# Designing a nanobody against a Streptomyces PIN domain-containing protein

The target was a PIN domain-containing protein from Streptomyces: MIGGYVLDAGAIRQLVQGRPAMVARVVVSVERIQILLVPTTALAAGLVGGDISPRRRGQADDALAAPVFDFHDLDRPTAPAVLELATMAGVDLATAHAAHLALRRPGRPVLTAHPAEPHKVHPGIETVELP

The starting nanobody, numbered sequentially like the target, was: QVQLVESGGGLVRTGGSLRLSCAASGSTSSVWFHKWYRQAPGLQREWIATIWLDGTTEYASSVEGRFTGSRENEETVYLYLNNLEPEDTAVYYCEVLASRGIKTYWGQGTQVTVSS

Modelled complex:
């Protein structure tokens, strides 16, 4: 069983900030060839927040070009299902998108600072908590 | 692509102090941490400190309280070595993690010698 993680917007934000736990997770994932699934809604939401300097954004962009990151768009076939999850669970679109990816990929947890959020979508979603 | 310049080593007496520096160049947008290691003759290389991009610092128990790391900017860090003892004699190495390629780079090291 080859594992990996689905990243939520908070995980992307921590990557941009260079937070130790998130950086360490990326390093381990490269070493173990554990693919990091990135919902592009989480990418956008994570990059919008806060005071992100152009230098930090550039560092994140450099890292995100690595093949360990596998980007998943909110395309036309997927968008209605993700919107429904967001509406029914009362979570933001990026959280719903991450949950949608995780539900279709058993054994691949959502890497998140806020495990309660994907659990609002489905309590069976496996999470790994970032500090 | 990434070049490390370590400096600040030298000869000091027991109880003395030194400031080591590690400057990464050639990847001005791409360093996530600086780590310090040391290697005494005949011993294995020992991790002693990590200085993360977000300002977080971590130390090995053998040096905590005596050594202090600080970040000057995203490329350059210092390691302040205080209350030095002869057992601190070693070559001190800097390692950086570059975000581009998610790859580590090592410096050539700087010698610290602590005499009685």
């Amino acid at each position: 069983m080859i594992g990996g993680y689905v990243l939520d917007a908070g995980a992307i934000r921590q990557l941009v900030q260079g937070r130790p736990a998130m950086v360490a997770r990326v390093v381990v994932s490269v070493e173990r060839i554990q693919i990091l699934l990135v919902p592009t809604t989480a990418l956008a939401a994570g990059l919008v927040g806060g005071d992100i300097s152009p230098r930090r954004r550039g560092q994140a962009d450099d890292a995100l070009a690595a093949p360990v990151f596998d980007f998943h768009d909110l395309d036309r076939p997927t968008a209605p299902a993700v919107l429904e999850l967001a509406t029914m669970a009362g979570v933001d679109l990026a959280t719903a998108h991450a949950a949608h990816l995780a539900l279709r990929r058993p054994g691949r947890p959502v890497l998140t600072a806020h495990p309660a959020e994907p659990h609002k979508v489905h309590p069976g979603i496996e999470t790994v908590e970032l500090p | 692509q990434v070049q490390l310049v370590e400096s600040g080593g030298g000869l000091v007496r027991t109880g003395g102090s030194l400031r080591l520096s590690c400057a990464a160049s050639g990847s001005t947008s791409s360093v996530w941490f600086h780590k310090w290691y040391r290697q005494a003759p005949g011993l294995q290389r020992e991790w002693i400190a990590t200085i993360w991009l977000d300002g977080t610092t971590e130390y090995a128990s053998s040096v905590e309280g005596r050594f202090t790391g600080s970040r000057e900017n995203e490329e350059t860090v210092y390691l302040y070595l205080n209350n030095l003892e002869p057992e601190d004699t070693a070559v001190y190495y800097c390692e950086v993690l570059a975000s581009r390629g998610i790859k580590t780079y090592w410096g050539q090291g700087t010698q610290v010698t602590v005499s009685s």

All structures and effects of sequence changes were inferred from computer predictions, not measured.

## CDR3 and CDR2 at the target surface

The first trial combined S99V and R100G in the binder's CDR3. S99 had grazed target Q59, D62 and A63, while R100 had formed a salt bridge with D62. The thing to know about this pair is that it weakened the predicted interaction. No reliable pose emerged, possibly because the salt bridge was gone. The starting design remained the parent, meaning the best design so far, on which each trial was built.

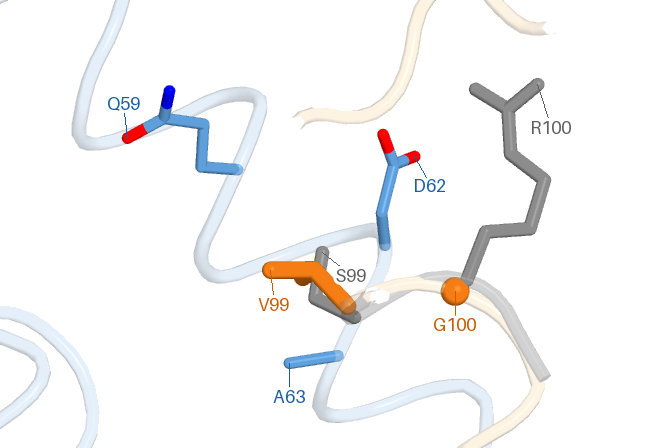
S99V and R100G near target Q59, D62 and A63, with old side chains gray, new ones orange and target residues blue. In every panel, a dashed line is a polar contact in that particular model; the text counts only contacts that most of the models share.

Next came D54E in CDR2, where the aspartate had rested against target R19 and P20 and paired with the arginine's charge. The predicted consequence was roughly preserved binding, and the parent stayed. The longer glutamate kept both neighbors without the salt bridge, suggesting that this bridge mattered little.

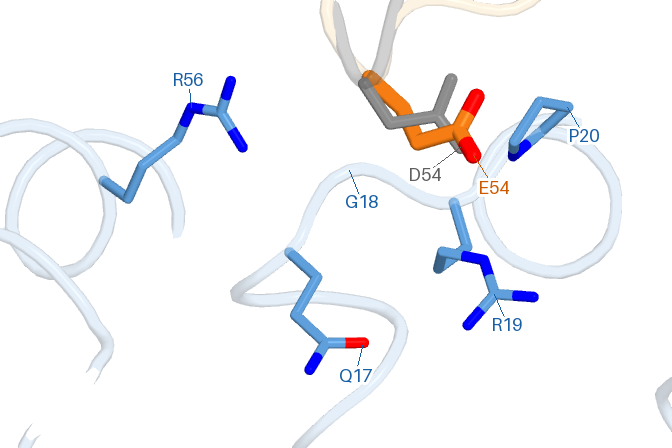
D54E beside target G18, R19 and P20.

Trial 3 paired T28I, at a CDR1 position without steady target contact, with R100G, which removed the partner of target D62. Together they likely disfavored complex formation strongly, and were dropped. The binder could not be placed reliably, and suspicion fell on R100G, shared with the first trial.

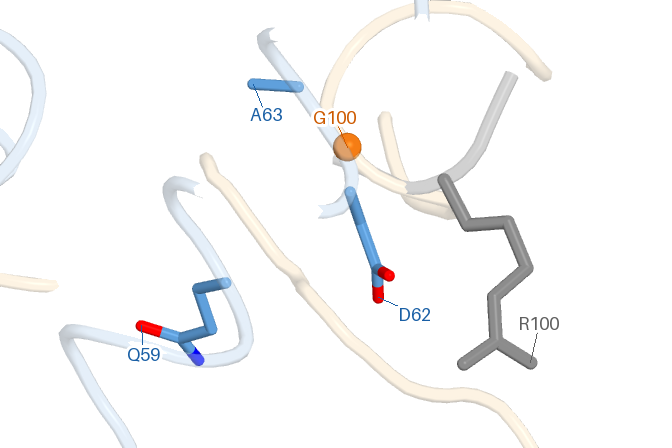
R100G near target Q59, D62 and A63.

T56P and L97K changed a CDR2 residue lying against target P20 and a CDR3 residue lying against target V27. Predicted binding strength seemed far lower than for the parent. The pose was uncertain, but either a charge beside valine or a proline constraining the loop could have been responsible.

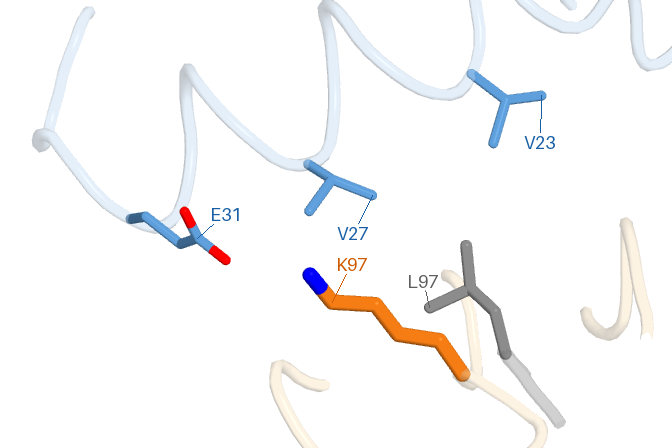
L97K, overlaid on the parent's pose, near target V23, V27 and E31.

Trial 5 made R100G alone, removing the side chain that had met target D62. On its own, this replacement greatly weakened the predicted interaction. No dependable pose remained. This parent apparently needed the arginine's contact, or could not afford glycine's flexibility in CDR3.

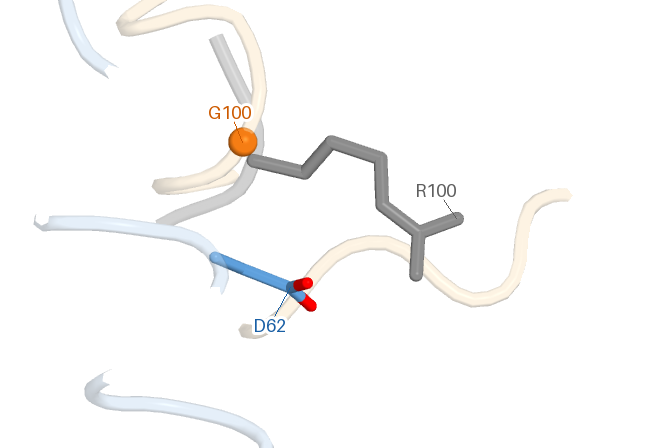
R100G opposite target D62.

L53D and R100E put acids at binder positions that had touched target R56 and D62, respectively. The consequence was weakened binding in the prediction, with no settled pose. E100 may have been repelled by target D62, though the loss of leucine's packing could also have contributed.

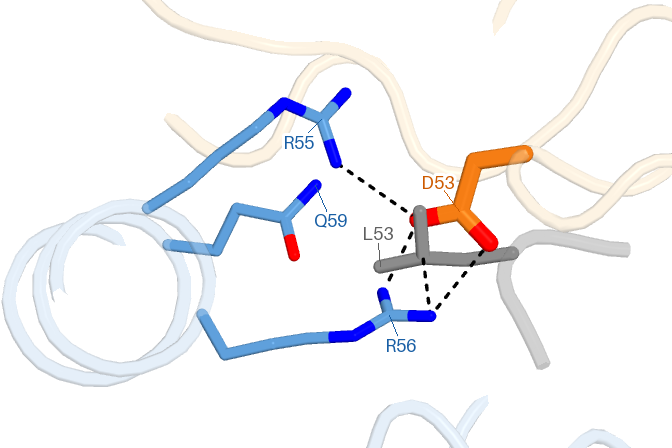
L53D near target R55, R56 and Q59.

In CDR3, L97I altered the residue against target V27, and S99N enlarged one that skimmed target Q59, D62 and A63. The pair likely made complex formation much less favorable. There were no trustworthy contacts to explain why such modest changes cost so much.

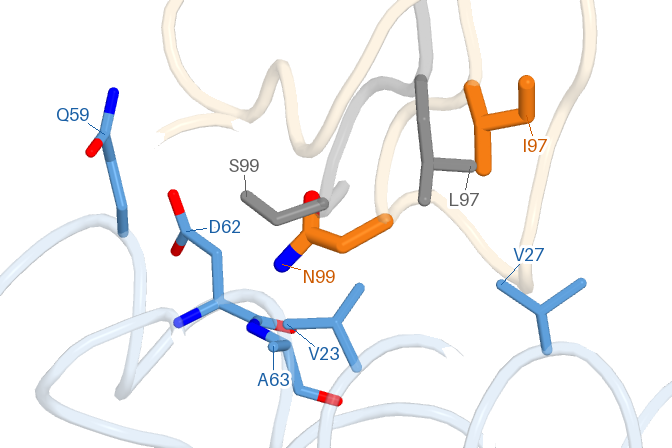
L97I and S99N near target V27, Q59, D62 and A63.

## CDR1 and its neighboring loops

Trial 8 joined V31D, at a CDR1 site lacking stable contact, to W52L, whose tryptophan had covered target P20 and V23. Modelled binding appeared far weaker than for the parent, still the starting design. With the pose unresolved, both the smaller nonpolar surface and the added charge were plausible causes.

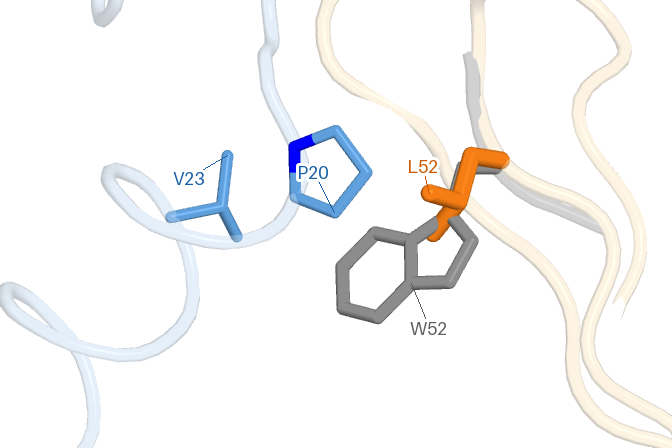
W52L, overlaid on the parent's pose, beside target P20 and V23.

S30H and I102L followed. Binder S30 had brushed target Q59 and D62, while I102 in CDR3 had sat on target V26, V27, V30 and A66. The main point is that the pair weakened the predicted interaction. No clear pose showed whether leucine's shape or histidine's bulk was at fault.

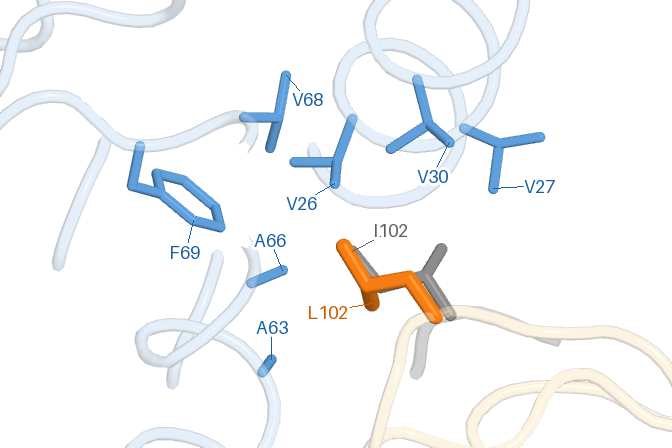
I102L among target V26, V27, V30 and A66.

Within CDR1, S27F replaced a residue without lasting contact, and S29T one with a backbone hydrogen bond to target Q59. The computed consequence was weakened binding. The placement was unreliable, so an exposed phenylalanine or a loop disturbed by threonine's branching remained guesses.

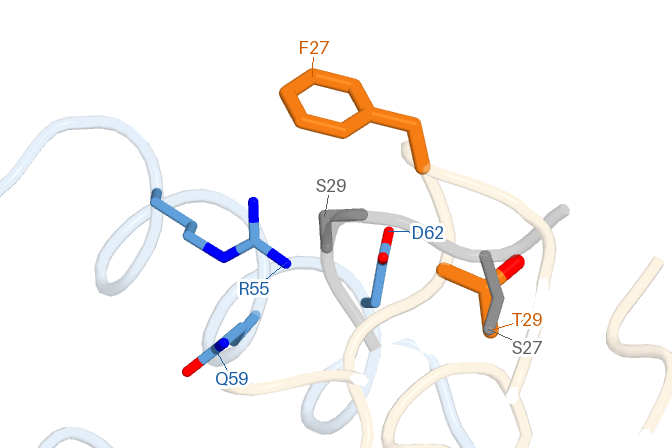
S27F and S29T near target R55, Q59 and D62.

## The CDR2 edge and the helices facing CDR3

Trial 11 combined D54Y, at the binder's contact with target R19 and P20, and S99V, at its light contact with target Q59, D62 and A63. These likely left complex formation about unchanged, and were not kept. Y54 lay against target Q17, G18 and R56, and V99 against Q59 and A63. Binder L53 and E74 lost interactions with target R56, so gains and losses may have cancelled.

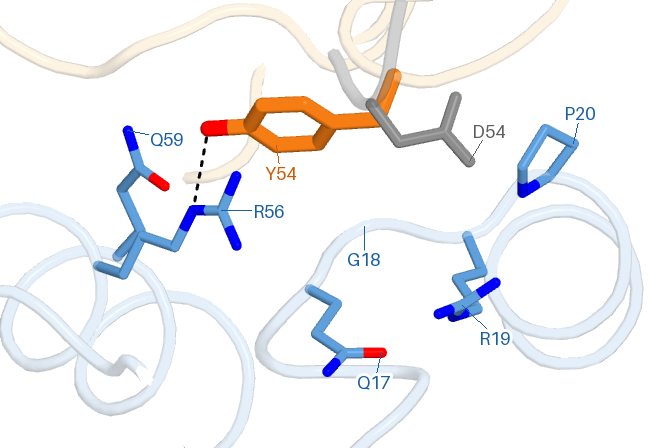
D54Y near target Q17, G18, R19, P20 and R56.

R100G and I102W removed the bridge to target D62 and enlarged the residue on target V26, V27, V30 and A66. Predicted binding strength seemed far higher than for the parent, and this variant took its place. W102 kept the valines, reached target L15, V23 and A63, and hydrogen-bonded to the A63 backbone, while G100 hardly met D62. Since R100G alone had been harmful, the tryptophan probably drove the gain: its broad ring can cover a nonpolar patch while its NH donates a hydrogen bond.

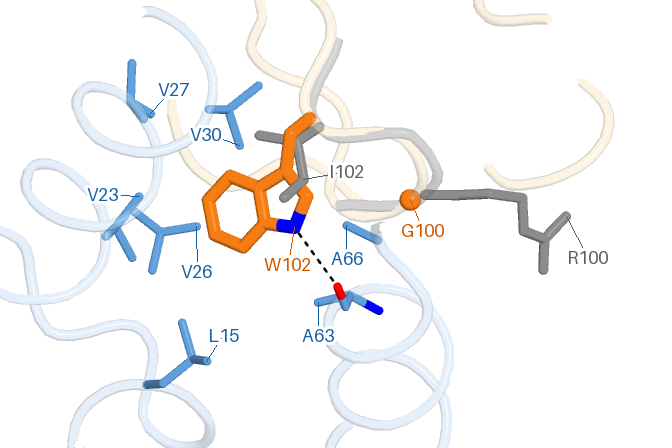
I102W and R100G with target L15, V23, V26, V27, V30 and A63.

On this new parent, V31H and L53E changed binder residues in only glancing contact, the first with target Q59 and the second with R56 and Q59. The thing to know is that they sharply weakened the predicted interaction. E53 gained a salt bridge to target R56, but binder E75 lost its bridge to R55, and binder T56 left target P20. An exposed charge pair may not have repaid those losses.

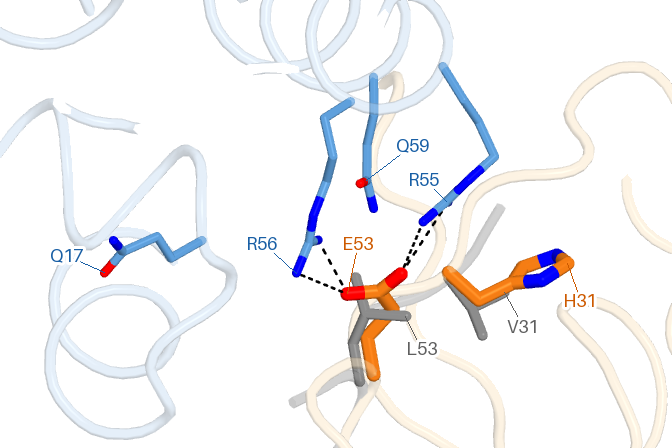
V31H and L53E near target R55, R56 and Q59.

Trial 14 brought together D54E and S99V, at binder positions then touching target P20 and Q59, respectively. The predicted consequence was strengthened binding, and both were carried forward. E54 met target G18, V99 added target A63, and framework E74 gained a hydrogen bond to target Q59, although binder T56 lost P20. Valine's extra nonpolar contact may have helped, but neither replacement was tried alone on this parent.

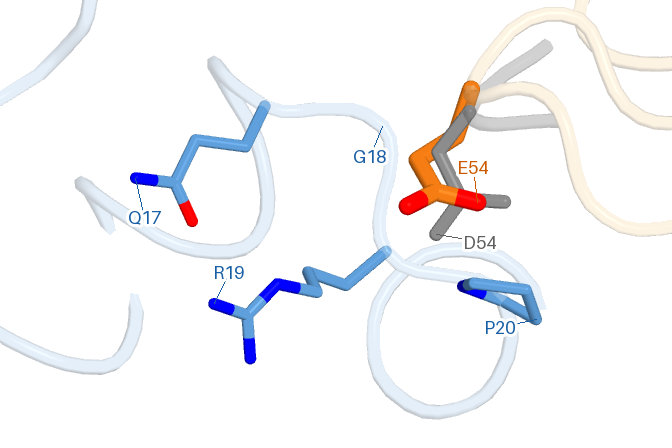
D54E beside target Q17, G18, R19 and P20.

## The aromatic contacts

S29G trimmed a binder residue just grazing target D62, while W102L replaced the ring spanning target L15, the valine patch and A63. The pair likely disfavored complex formation heavily. No credible pose resulted. Leucine offers less surface and no side-chain hydrogen bond, though a looser CDR1 could have shared the blame.

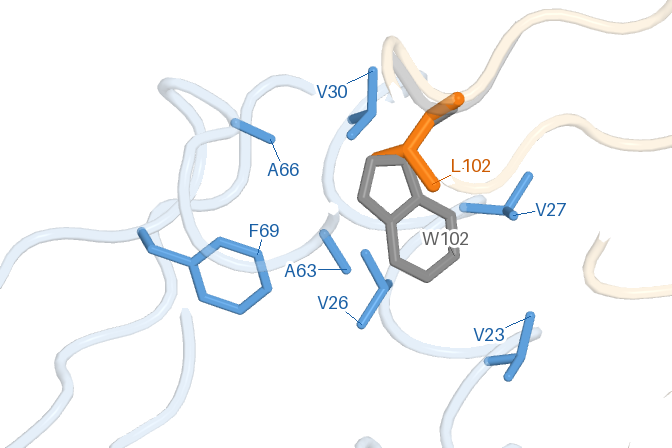
W102L among target V23, V26, V27, V30 and A63.

In CDR2, W52Y changed the residue on target P20 and V23, and L53F one that skimmed target R56 and Q59. Expected binding strength was far below the parent's. F53 settled against target Q17, R56 and Q59, but Y52 kept only P20. Extra contact with polar residues perhaps could not replace coverage of target V23.

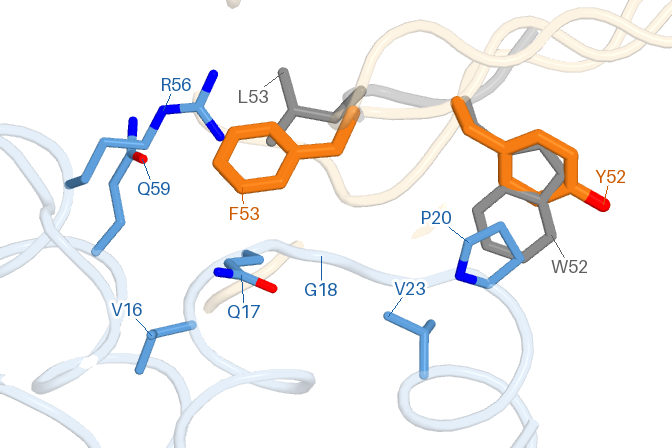
W52Y and L53F near target Q17, P20, V23, R56 and Q59.

W102I alone restored the original residue where tryptophan had covered the nonpolar patch and bonded to the target's A63 backbone. This reversion greatly weakened the predicted interaction. Isoleucine reached only target V26, V30 and A66 and made no hydrogen bond, supporting the inference that tryptophan's reach and NH anchored CDR3.

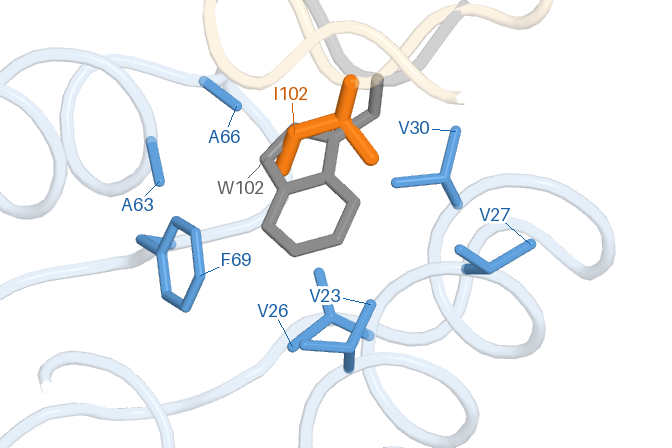
W102I among target V23, V26, V30, A63 and A66.

## CDR1 beside target R55 and Q59

S30G removed a binder side chain that had been hydrogen-bonded to target Q59. The modelled consequence was strengthened binding, and the replacement was kept. G30 only brushed target R55, but binder T28 and S29 gained backbone hydrogen bonds to target R55 and Q59, respectively, while framework E74 lost its packing against R55. Glycine's freedom probably let the loop lie more favorably along the helix.

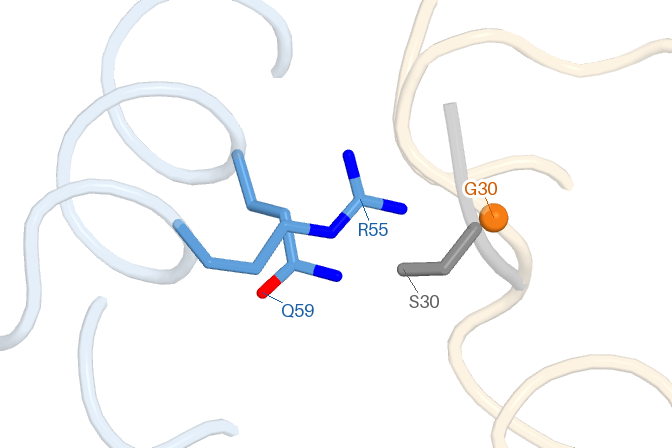
S30G near target R55 and Q59.

## What this target wants from a binder

The best design carried S30G, D54E, S99V, R100G and I102W, and was predicted to bind far better than the start: QVQLVESGGGLVRTGGSLRLSCAASGSTSGVWFHKWYRQAPGLQREWIATIWLEGTTEYASSVEGRFTGSRENEETVYLYLNNLEPEDTAVYYCEVLAVGGWKTYWGQGTQVTVSS

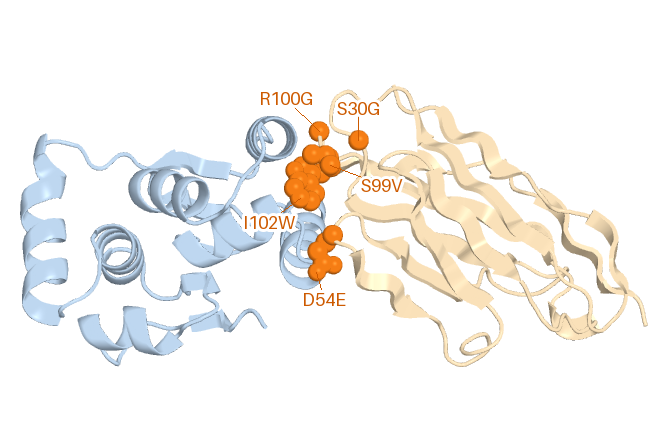
The final complex, with the target pale blue, the binder pale orange and side chains differing from the start as orange spheres.

The predictions favored broad nonpolar coverage of target L15, V23, V26, V27, V30 and A63. Tryptophan at binder position 102 was the clearest preference, combining that coverage with a hydrogen bond to the target backbone. Binder W32, W52 and L97 completed the hydrophobic contact, with a small nonpolar V99 against target Q59 and A63.

Around the edge, the predictions favored glycine at binder position 30, with neighboring backbone groups bonding to target R55 and Q59. Acidic binder E54 and E74 paired with target R19 and R55 in the final model, although position 54 seemed tolerant.

They argued against leucine or isoleucine in place of W102, and against removing R100 without that tryptophan present. Variants that shrank W52 or altered L53 or L97 also fared poorly, though always alongside another replacement. An added salt bridge or extra contacts did not guarantee better predicted binding.